# Fitting a minibinder to a Pseudomonas protease

The binder covered an exposed strand edge, a neighbouring hydrophobic patch and one face of a helix on membrane-associated Zn-dependent protease 1 from Pseudomonas. All structures and effects on binding described here were computed, not observed in experiments.

The target, possibly a single domain of the protein: MKNRWLGAAAVIIVSTCFVGNSSAAPELEVKFHMGLGNGTTQEVGGTLANTGDAPIAQGYLVITPVATQCHPQASVLYQFGLLAPGEEQEFRVPVTERFSSYRLQMGAFDGQGFAVAAKDANQLVLDERISEERENCNSAREVSSK

The starting 77-residue minibinder: NEEKFIEVEAEVLELIEDEDGDEISFVADVQLPDGRTVFISMVAKRSAPNVYSAKFFFNGRRYTLYLDKNKLRLLLQ

Backbone model:
């Protein structure tokens, strides 16, 4: 018996036959973001958008500034309200302490308070860098602990 | 309209090109003329051979960023 699998092909084919008709759904997207962490004042800013076809009732960003050697600082909450389909909005979040990097988290809710899809438009690059950034953090802390 | 360019130095930390070369996703540290560093995370679209651009709105101003062979230029509107 070679590598014959009786039912695998049938299962795969059936799943692709159903087109999910687009129901009205909001989607939060952070289009881009940037951080200024070494000035007289510090901030993280960018653009958020509703890339879906239904309203976002409200949402949030959480910015966690990170000092040297990957020491996280107190998180800062940014809240926003109604975001119509296709609408874009600038955000600017002041940060008290100097930082060398930051982490960004986000969430949004529809008019009934259910969580909706949210993403960073540049997620592909962020995902690609995760292993390198963790390794850099580990290396920085090893030097500090010695 | 009168365009004002600010040429900036940048270190591209990571860059991924899509299969067709029509978009790049990148992160970079950009050195402002006053010596401050800004981290940028964005997607840029090809506007000419080896040139990618993105428009963004920050701090009440509109910018067009151009990336050409690891050079960044900001167009202030």
């Amino acid at each position: 018996m070679k590598n014959r699998w009786l039912g695998a092909a049938a299962v795969i084919i059936v799943s692709t036959c159903f087109v999910g008709n687009s129901s009205a759904a909001p989607e939060l997207e952070v289009k881009f973001h940037m951080g200024l962490g070494n000035g007289t004042t510090q901030e993280v800013g960018g653009t958020l958008a509703n890339t879906g076809d239904a309203p976002i009732a409200q949402g949030y960003l959480v910015i966690t500034p990170v000092a040297t050697q990957c020491h996280p600082q107190a998180s800062v909450l940014y809240q926003f309200g109604l975001l119509a389909p296709g609408e874009e909005q600038e955000f600017r979040v002041p940060v008290t302490e100097r930082f060398s990097s930051y982490r960004l988290q986000m969430g949004a809710f529809d008019g009934q308070g259910f969580a909706v899809a949210a993403k960073d438009a540049n997620q592909l690059v962020l995902d690609e860098r995760i292993s390198e950034e963790r390794e850099n953090c580990n290396s920085a802390r090893e030097v500090s602990s010695k | 309209n009168e365009e004002k360019f600010i040429e900036v130095e940048a270190e591209v930390l990571e860059l991924i090109e899509d299969e067709d070369g029509d978009e790049i996703s990148f992160v970079a540290d950009v050195q402002l003329p006053d010596g401050r560093t800004v981290f940028i995370s964005m997607v840029a679209k090809r506007s000419a051979p080896n040139v990618y651009s993105a428009k963004f709105f920050f701090n009440g101003r509109r910018y067009t960023l151009y990336l050409d062979k690891n050079k960044l230029r900001l167009l202030l509107q």

The binder's fourth strand paired with the target's backbone at H33 and G35. Its second and third strands lay against the helix bearing target V125, E128 and R129, and its fifth covered target F32 and M34. A script made each mutant from the best design so far.

## The helix face and the strand edge

The first mutant was E14->K + S41->I. Binder E14 lay against target V125, E128 and R129, while S41 paired with the H33 backbone and hydrogen-bonded to N122. Together the changes decreased predicted affinity. No reliable pose emerged. Isoleucine cannot make serine's side-chain hydrogen bond, and lysine might repel target R129, so either could have contributed.

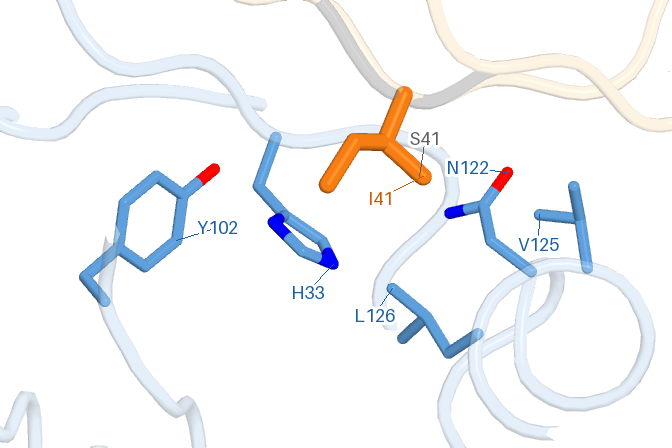
The S41->I change near target H33, N122 and L126, with the old side chain gray, the new one orange and target residues blue. In every panel, a dashed line is a polar contact in that particular model; only those that persist from model to model count as bonds in the text.

E14->P + I16->P replaced both that binder glutamate and an isoleucine resting on target L124, V125 and E128. This mutant was predicted to bind more weakly than the best design so far. Its placement was uncertain. Proline lacks a backbone NH and fits poorly in strands, so the pair probably distorted the binder's second strand.

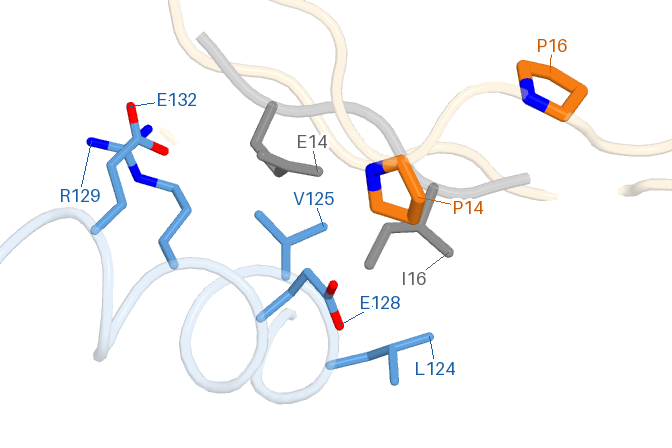
E14->P + I16->P, laid onto the earlier design's pose, beside target L124, V125, E128 and R129.

In R36->F + I40->H, the binder's arginine had touched target L36 and G39, and its isoleucine M34. The modelled interface bound worse. It had no dependable geometry, though a polar histidine would plausibly suit the methionine less well than isoleucine did.

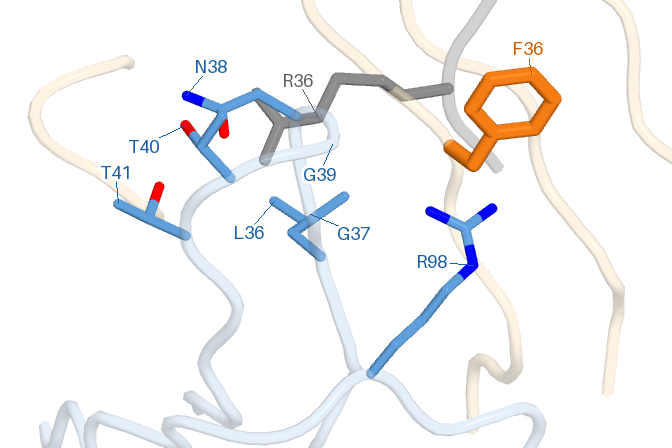
R36->F beside target L36, G37, N38 and G39.

F26->Y + F58->R altered two binder phenylalanines. F26 hydrogen-bonded to target N122 through its backbone, and F58 packed against M34 and E43. As a predicted binder, the mutant was far inferior to the best design so far. It could not be placed with confidence. Losing the flat, nonpolar ring over target M34 was one possible cause.

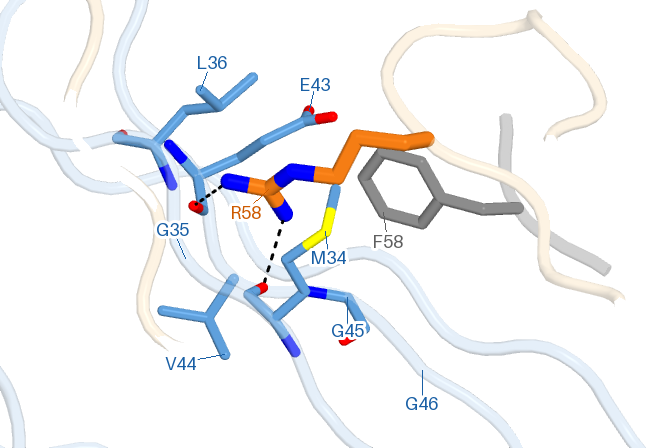
F58->R near target M34, L36, E43 and G45.

## The charged rim and the central strand

F57->K + N59->M acted at the rim. Binder F57 only grazed target F32, T47 and E90, while N59 hydrogen-bonded to R92 and, through its backbone, to E90. In a word, the prediction was better. The new K57 formed a salt bridge with target E90, whereas M59 made only glancing contacts, and binder M42 lost its backbone bond to N122. The charge pair probably helped, although neither change was tried alone. Both were carried forward.

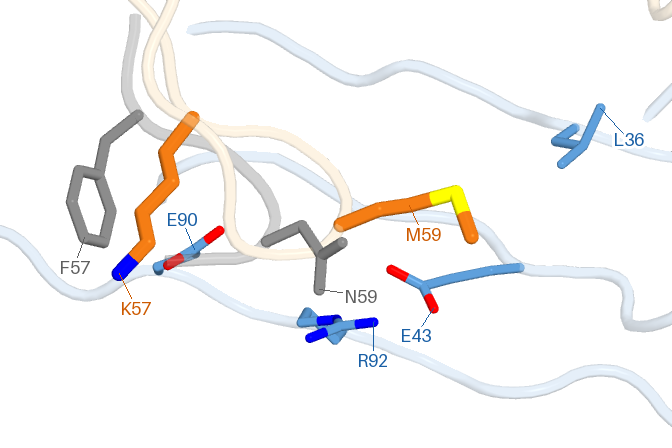
F57->K + N59->M with target L36, E43, E90 and R92.

F39->E + M42->Q changed the binder's pairing strand, where F39 bonded to the target's G35 backbone and leaned on Y102, and M42 touched F32. Predicted affinity fell sharply. No convincing pose remained, presumably because polar side chains made poor partners for those aromatic rings.

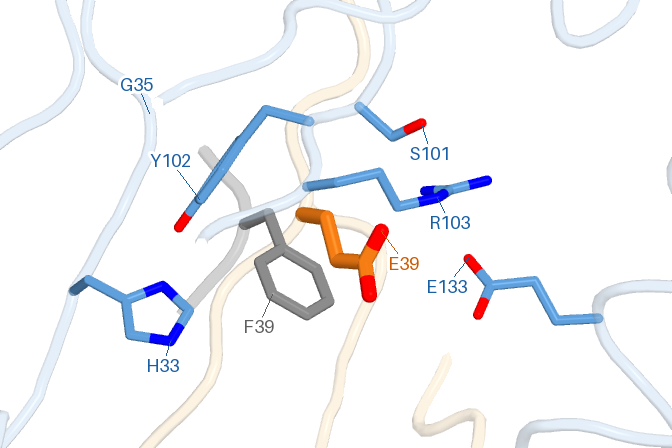
F39->E near target H33, G35 and Y102.

Next came F26->R + V38->I. Binder F26 still made its backbone bond to target N122, and V38 sat on M34. The mutant was expected to be a much weaker binder than the best design so far. Its position on the target was unresolved. Isoleucine adds little to valine, so I would suspect the arginine of unsettling the binder's fold, though the contacts could not show this.

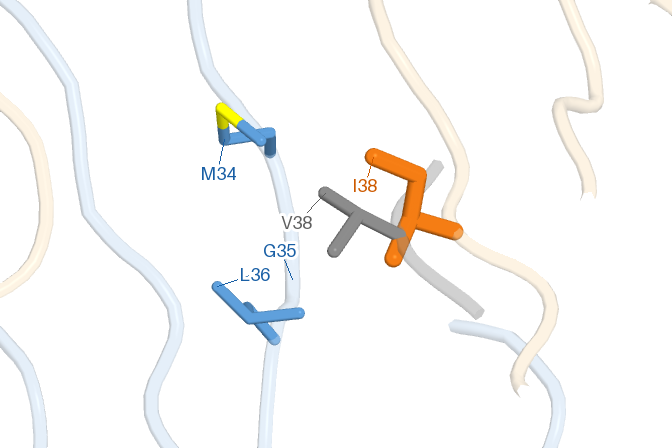
V38->I beside target M34, G35 and L36.

R36->H + F39->L + I40->V replaced binder side chains touching target L36, Y102 and M34, respectively. The computed interface bound worse. Binder H36 still touched target L36, and L39 kept the backbone pairing and Y102 contact while reaching S101. V40, however, scarcely reached target M34, suggesting that the shorter side chain left this patch underpacked.

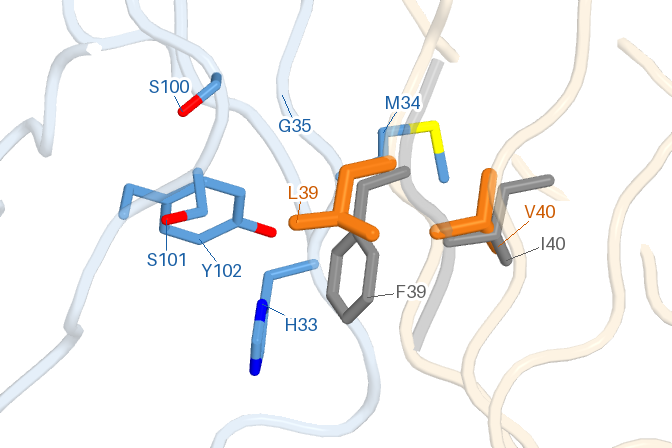
F39->L + I40->V along target H33, M34, G35, S101 and Y102.

I16->K + R36->I + M59->D spanned the interface. Binder I16 covered target L124, V125 and E128, R36 touched L36, and M59 brushed L36, E43 and R92. The mutant was predicted to be far inferior to the best design so far. Binder K16 and D59 formed salt bridges with target E128 and R92, but K16 left the nonpolar L124 and V125, and I36 made little contact. Exposed charge pairs must compete with water and perhaps could not repay the lost packing.

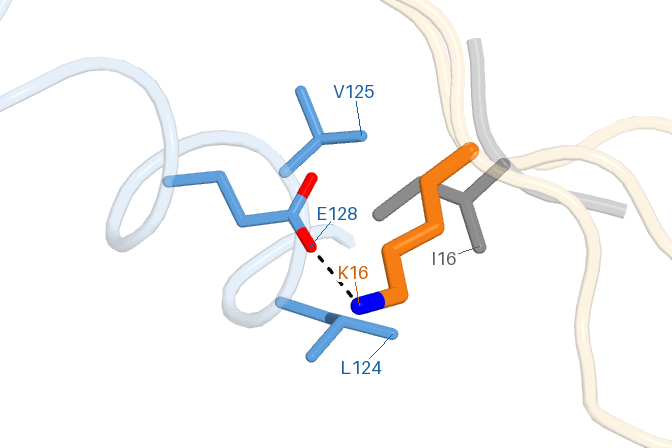
I16->K beside target L124, V125 and E128.

## Around N122 and along the helix

In I24->V + V43->T, binder I24 had no lasting target contact, while V43 packed against target A121 and N122. The computed verdict was better. Binder T43 hydrogen-bonded to target N122, and V24 stayed out of contact. Elsewhere, binder T37 gained a hydrogen bond to target N38 and I16 lost touch with E128. Threonine has valine's shape but adds a hydroxyl, which probably suited the asparagine's amide. Both changes were kept.

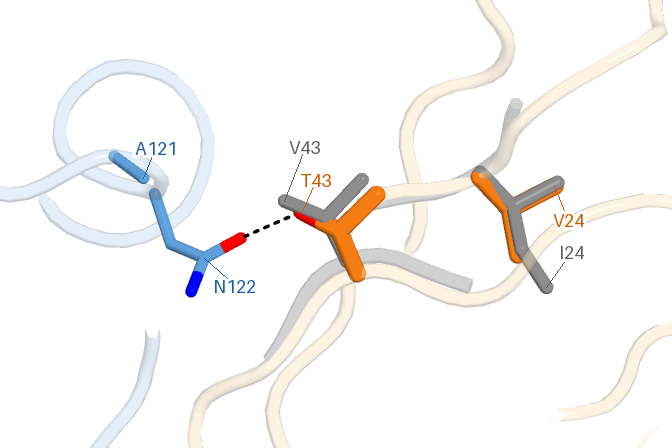
I24->V + V43->T with target A121 and N122.

E14->Q + I16->H + F58->Y replaced the binder's glutamate near target E128, its isoleucine on L124 and V125, and its phenylalanine on M34 and G45. The changes greatly decreased predicted affinity. Binder Q14 kept the glutamate's packing, and Y58 gained contacts, including a hydrogen bond to target E43. H16 bonded to target E128 but abandoned L124 and V125, as lysine had. That loss may have mattered, as may the cost of confining tyrosine's hydroxyl.

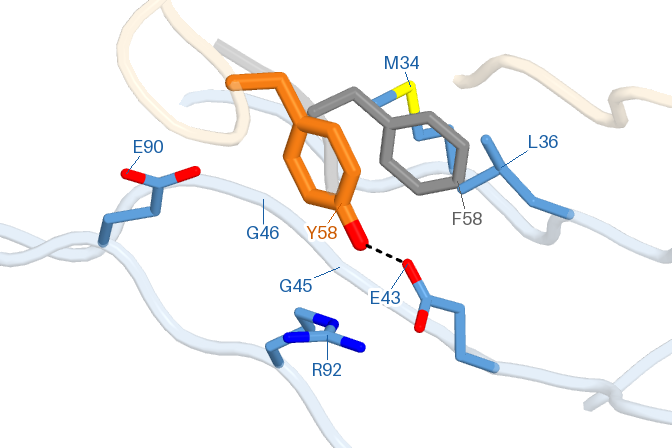
F58->Y among target M34, L36, E43, G45 and R92.

V27->Q + K57->H changed the binder's valine on target V125 and its lysine paired with E90. This was predicted to be a much weaker binder than the best design so far. Binder Q27 gained a hydrogen bond to target R129, but H57 touched E90 without a salt bridge. Histidine is shorter than lysine and mostly uncharged, which could explain part of the decline.

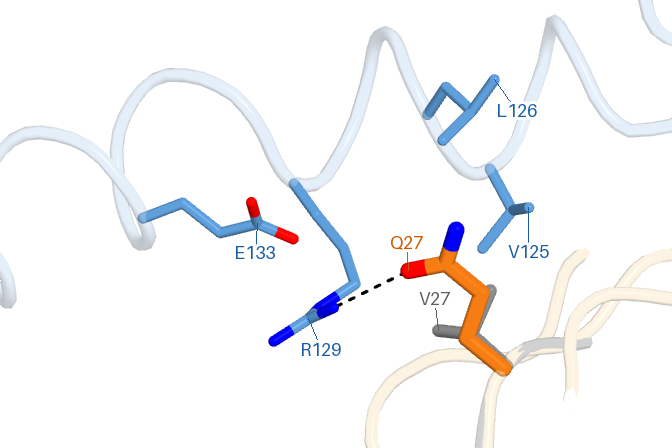
V27->Q near target V125, L126 and R129.

## The patch around M34

R36->L + F58->L + M59->I came next. Binder R36 touched target L36 and G39, F58 covered M34 and G45, and M59 now rested on L36 and E43, with a backbone bond to E90. The modelled interface bound far worse. No trustworthy pose was found. All the replacements were nonpolar, so hydrophobicity alone seemed insufficient without the original shapes.

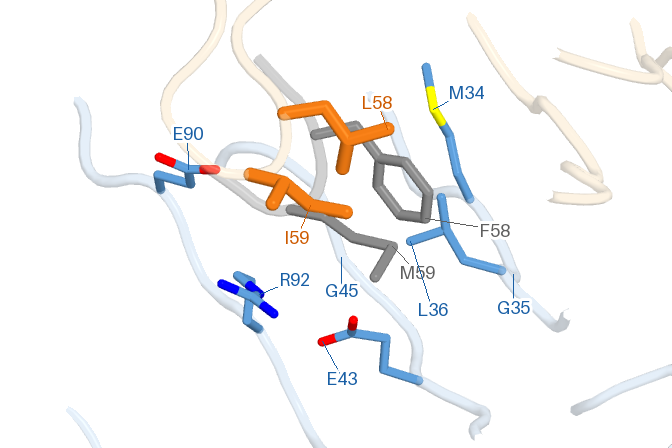
F58->L + M59->I near target M34, L36, E43, G45 and E90.

In V38->A + F39->L + M42->F, binder V38 had touched target M34 and L36, F39 lay on Y102, and M42 on F32. The mutant was predicted to be on par with the best design so far and was not kept. Binder A38 lost target M34, but F42 reached it alongside F32, perhaps compensating. L39 again preserved the pairing, making it a less likely cause of the earlier decline with R36->H + F39->L + I40->V.

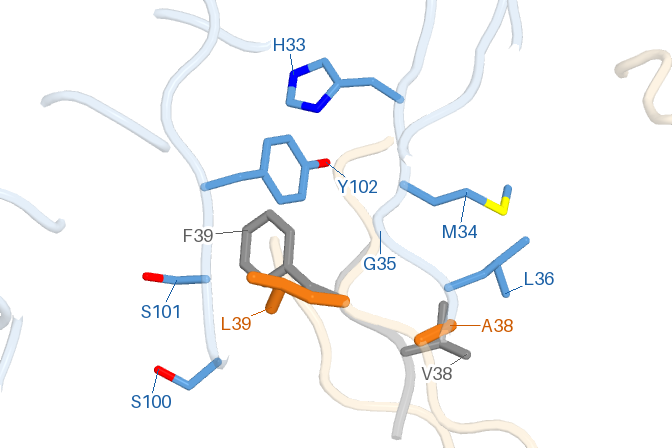
V38->A + F39->L along target M34, G35, L36 and Y102.

## Where the sheet meets the helix

E14->Q + S41->T + V51->I involved the binder's glutamate near the like-charged target E128, its serine paired with H33, and a valine with no steady target contact. Summed up, the prediction was better. Binder Q14 kept its packing without the repulsion, T41 kept the pairing while also packing on target N122 and L126, and I51 stayed clear. Charge relief and threonine's extra methyl were both plausible contributors. All were retained, suggesting that Q14's companions had caused its earlier poor showing.

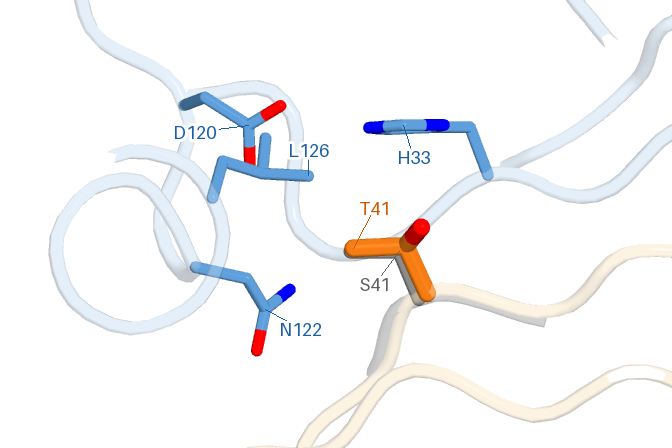
S41->T among target H33, D120, N122 and L126.

V27->D + F58->I replaced binder residues lying on target V125 and R129, and on M34 and G45, respectively. Predicted affinity dropped steeply. Binder D27 formed a salt bridge with target R129, but I58 no longer reached G45, and binder L13 lost its contact with R129. Aspartate is a poor strand former and isoleucine covers less than a ring, so either could have been costly.

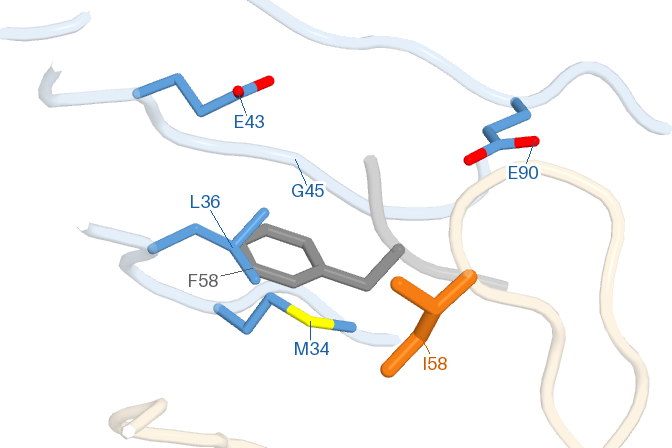
F58->I near target M34, L36, E43 and G45.

Q14->E + T41->N changed the binder's glutamine on the helix and its threonine against target H33, N122 and L126. The mutant was expected to bind much more weakly than the best design so far. Binder E14 again put negative charge near target E128, while N41 hydrogen-bonded to N122 but lost L126. This supported the value of Q14 and T41 together without separating them.

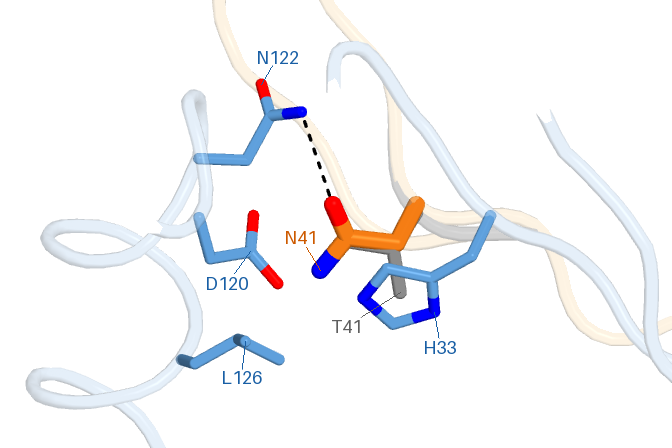
T41->N among target H33, D120, N122 and L126.

In F26->L + V38->L, binder F26 by now only skimmed target V125, while V38 packed on M34. The computed interface bound about the same, and the mutant was not kept. Binder L26 remained peripheral, and L38 touched both target M34 and L36. Both sites apparently had room for a different nonpolar side chain.

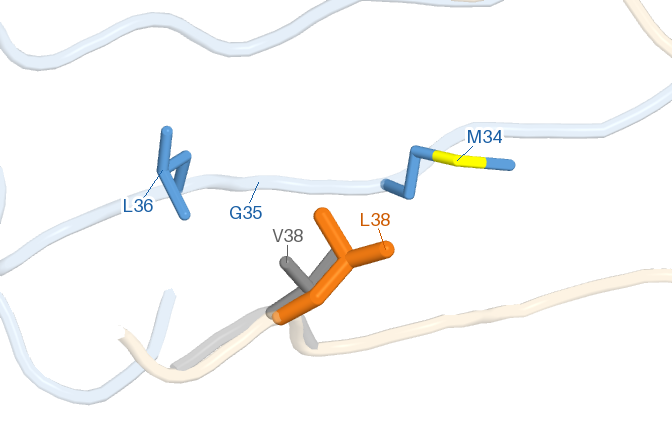
V38->L beside target M34, G35 and L36.

## What the target's surface wants

The best design overall carried E14->Q + I24->V + S41->T + V43->T + V51->I + F57->K + N59->M. It was predicted to bind far better than the start, with a confidently modelled interface.

Its sequence: NEEKFIEVEAEVLQLIEDEDGDEVSFVADVQLPDGRTVFITMTAKRSAPNIYSAKFKFMGRRYTLYLDKNKLRLLLQ

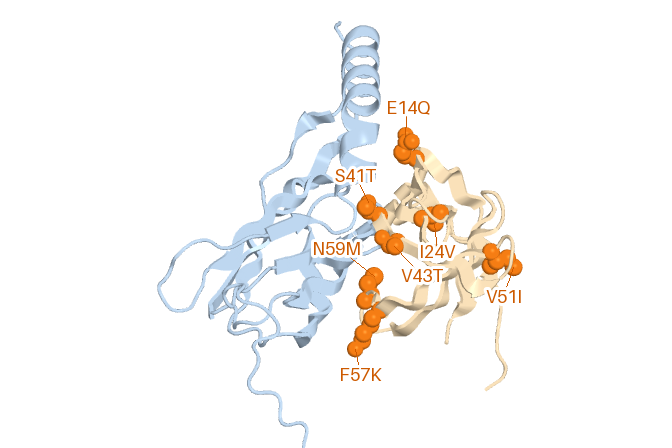
The final complex, with the target pale blue, the binder pale orange and side chains that differ from the start as orange spheres.

Because changes always came in groups, preferences at single positions remain inferences. The predictions favor a binder strand paired with target H33 and G35 through positions 41 and 39. They favor nonpolar cover for target F32, M34 and Y102, supplied by binder I40, F56, F58 and positions 38, 39 and 42, the latter group tolerating some nonpolar swaps. On the helix, they favor binder I16 and V27 against target V125, and neutral Q14 near E128. Polar groups fit best as threonines at binder 41 and 43 beside target N122, and as a lysine at 57 facing E90.

The predictions argue against prolines in the binder's strands, a polar or shorter residue at 40, and replacing R36 or F58, since every mutant that did so fared worse. They also discourage giving up nonpolar packing at binder 16 or 27 for a new hydrogen bond or salt bridge.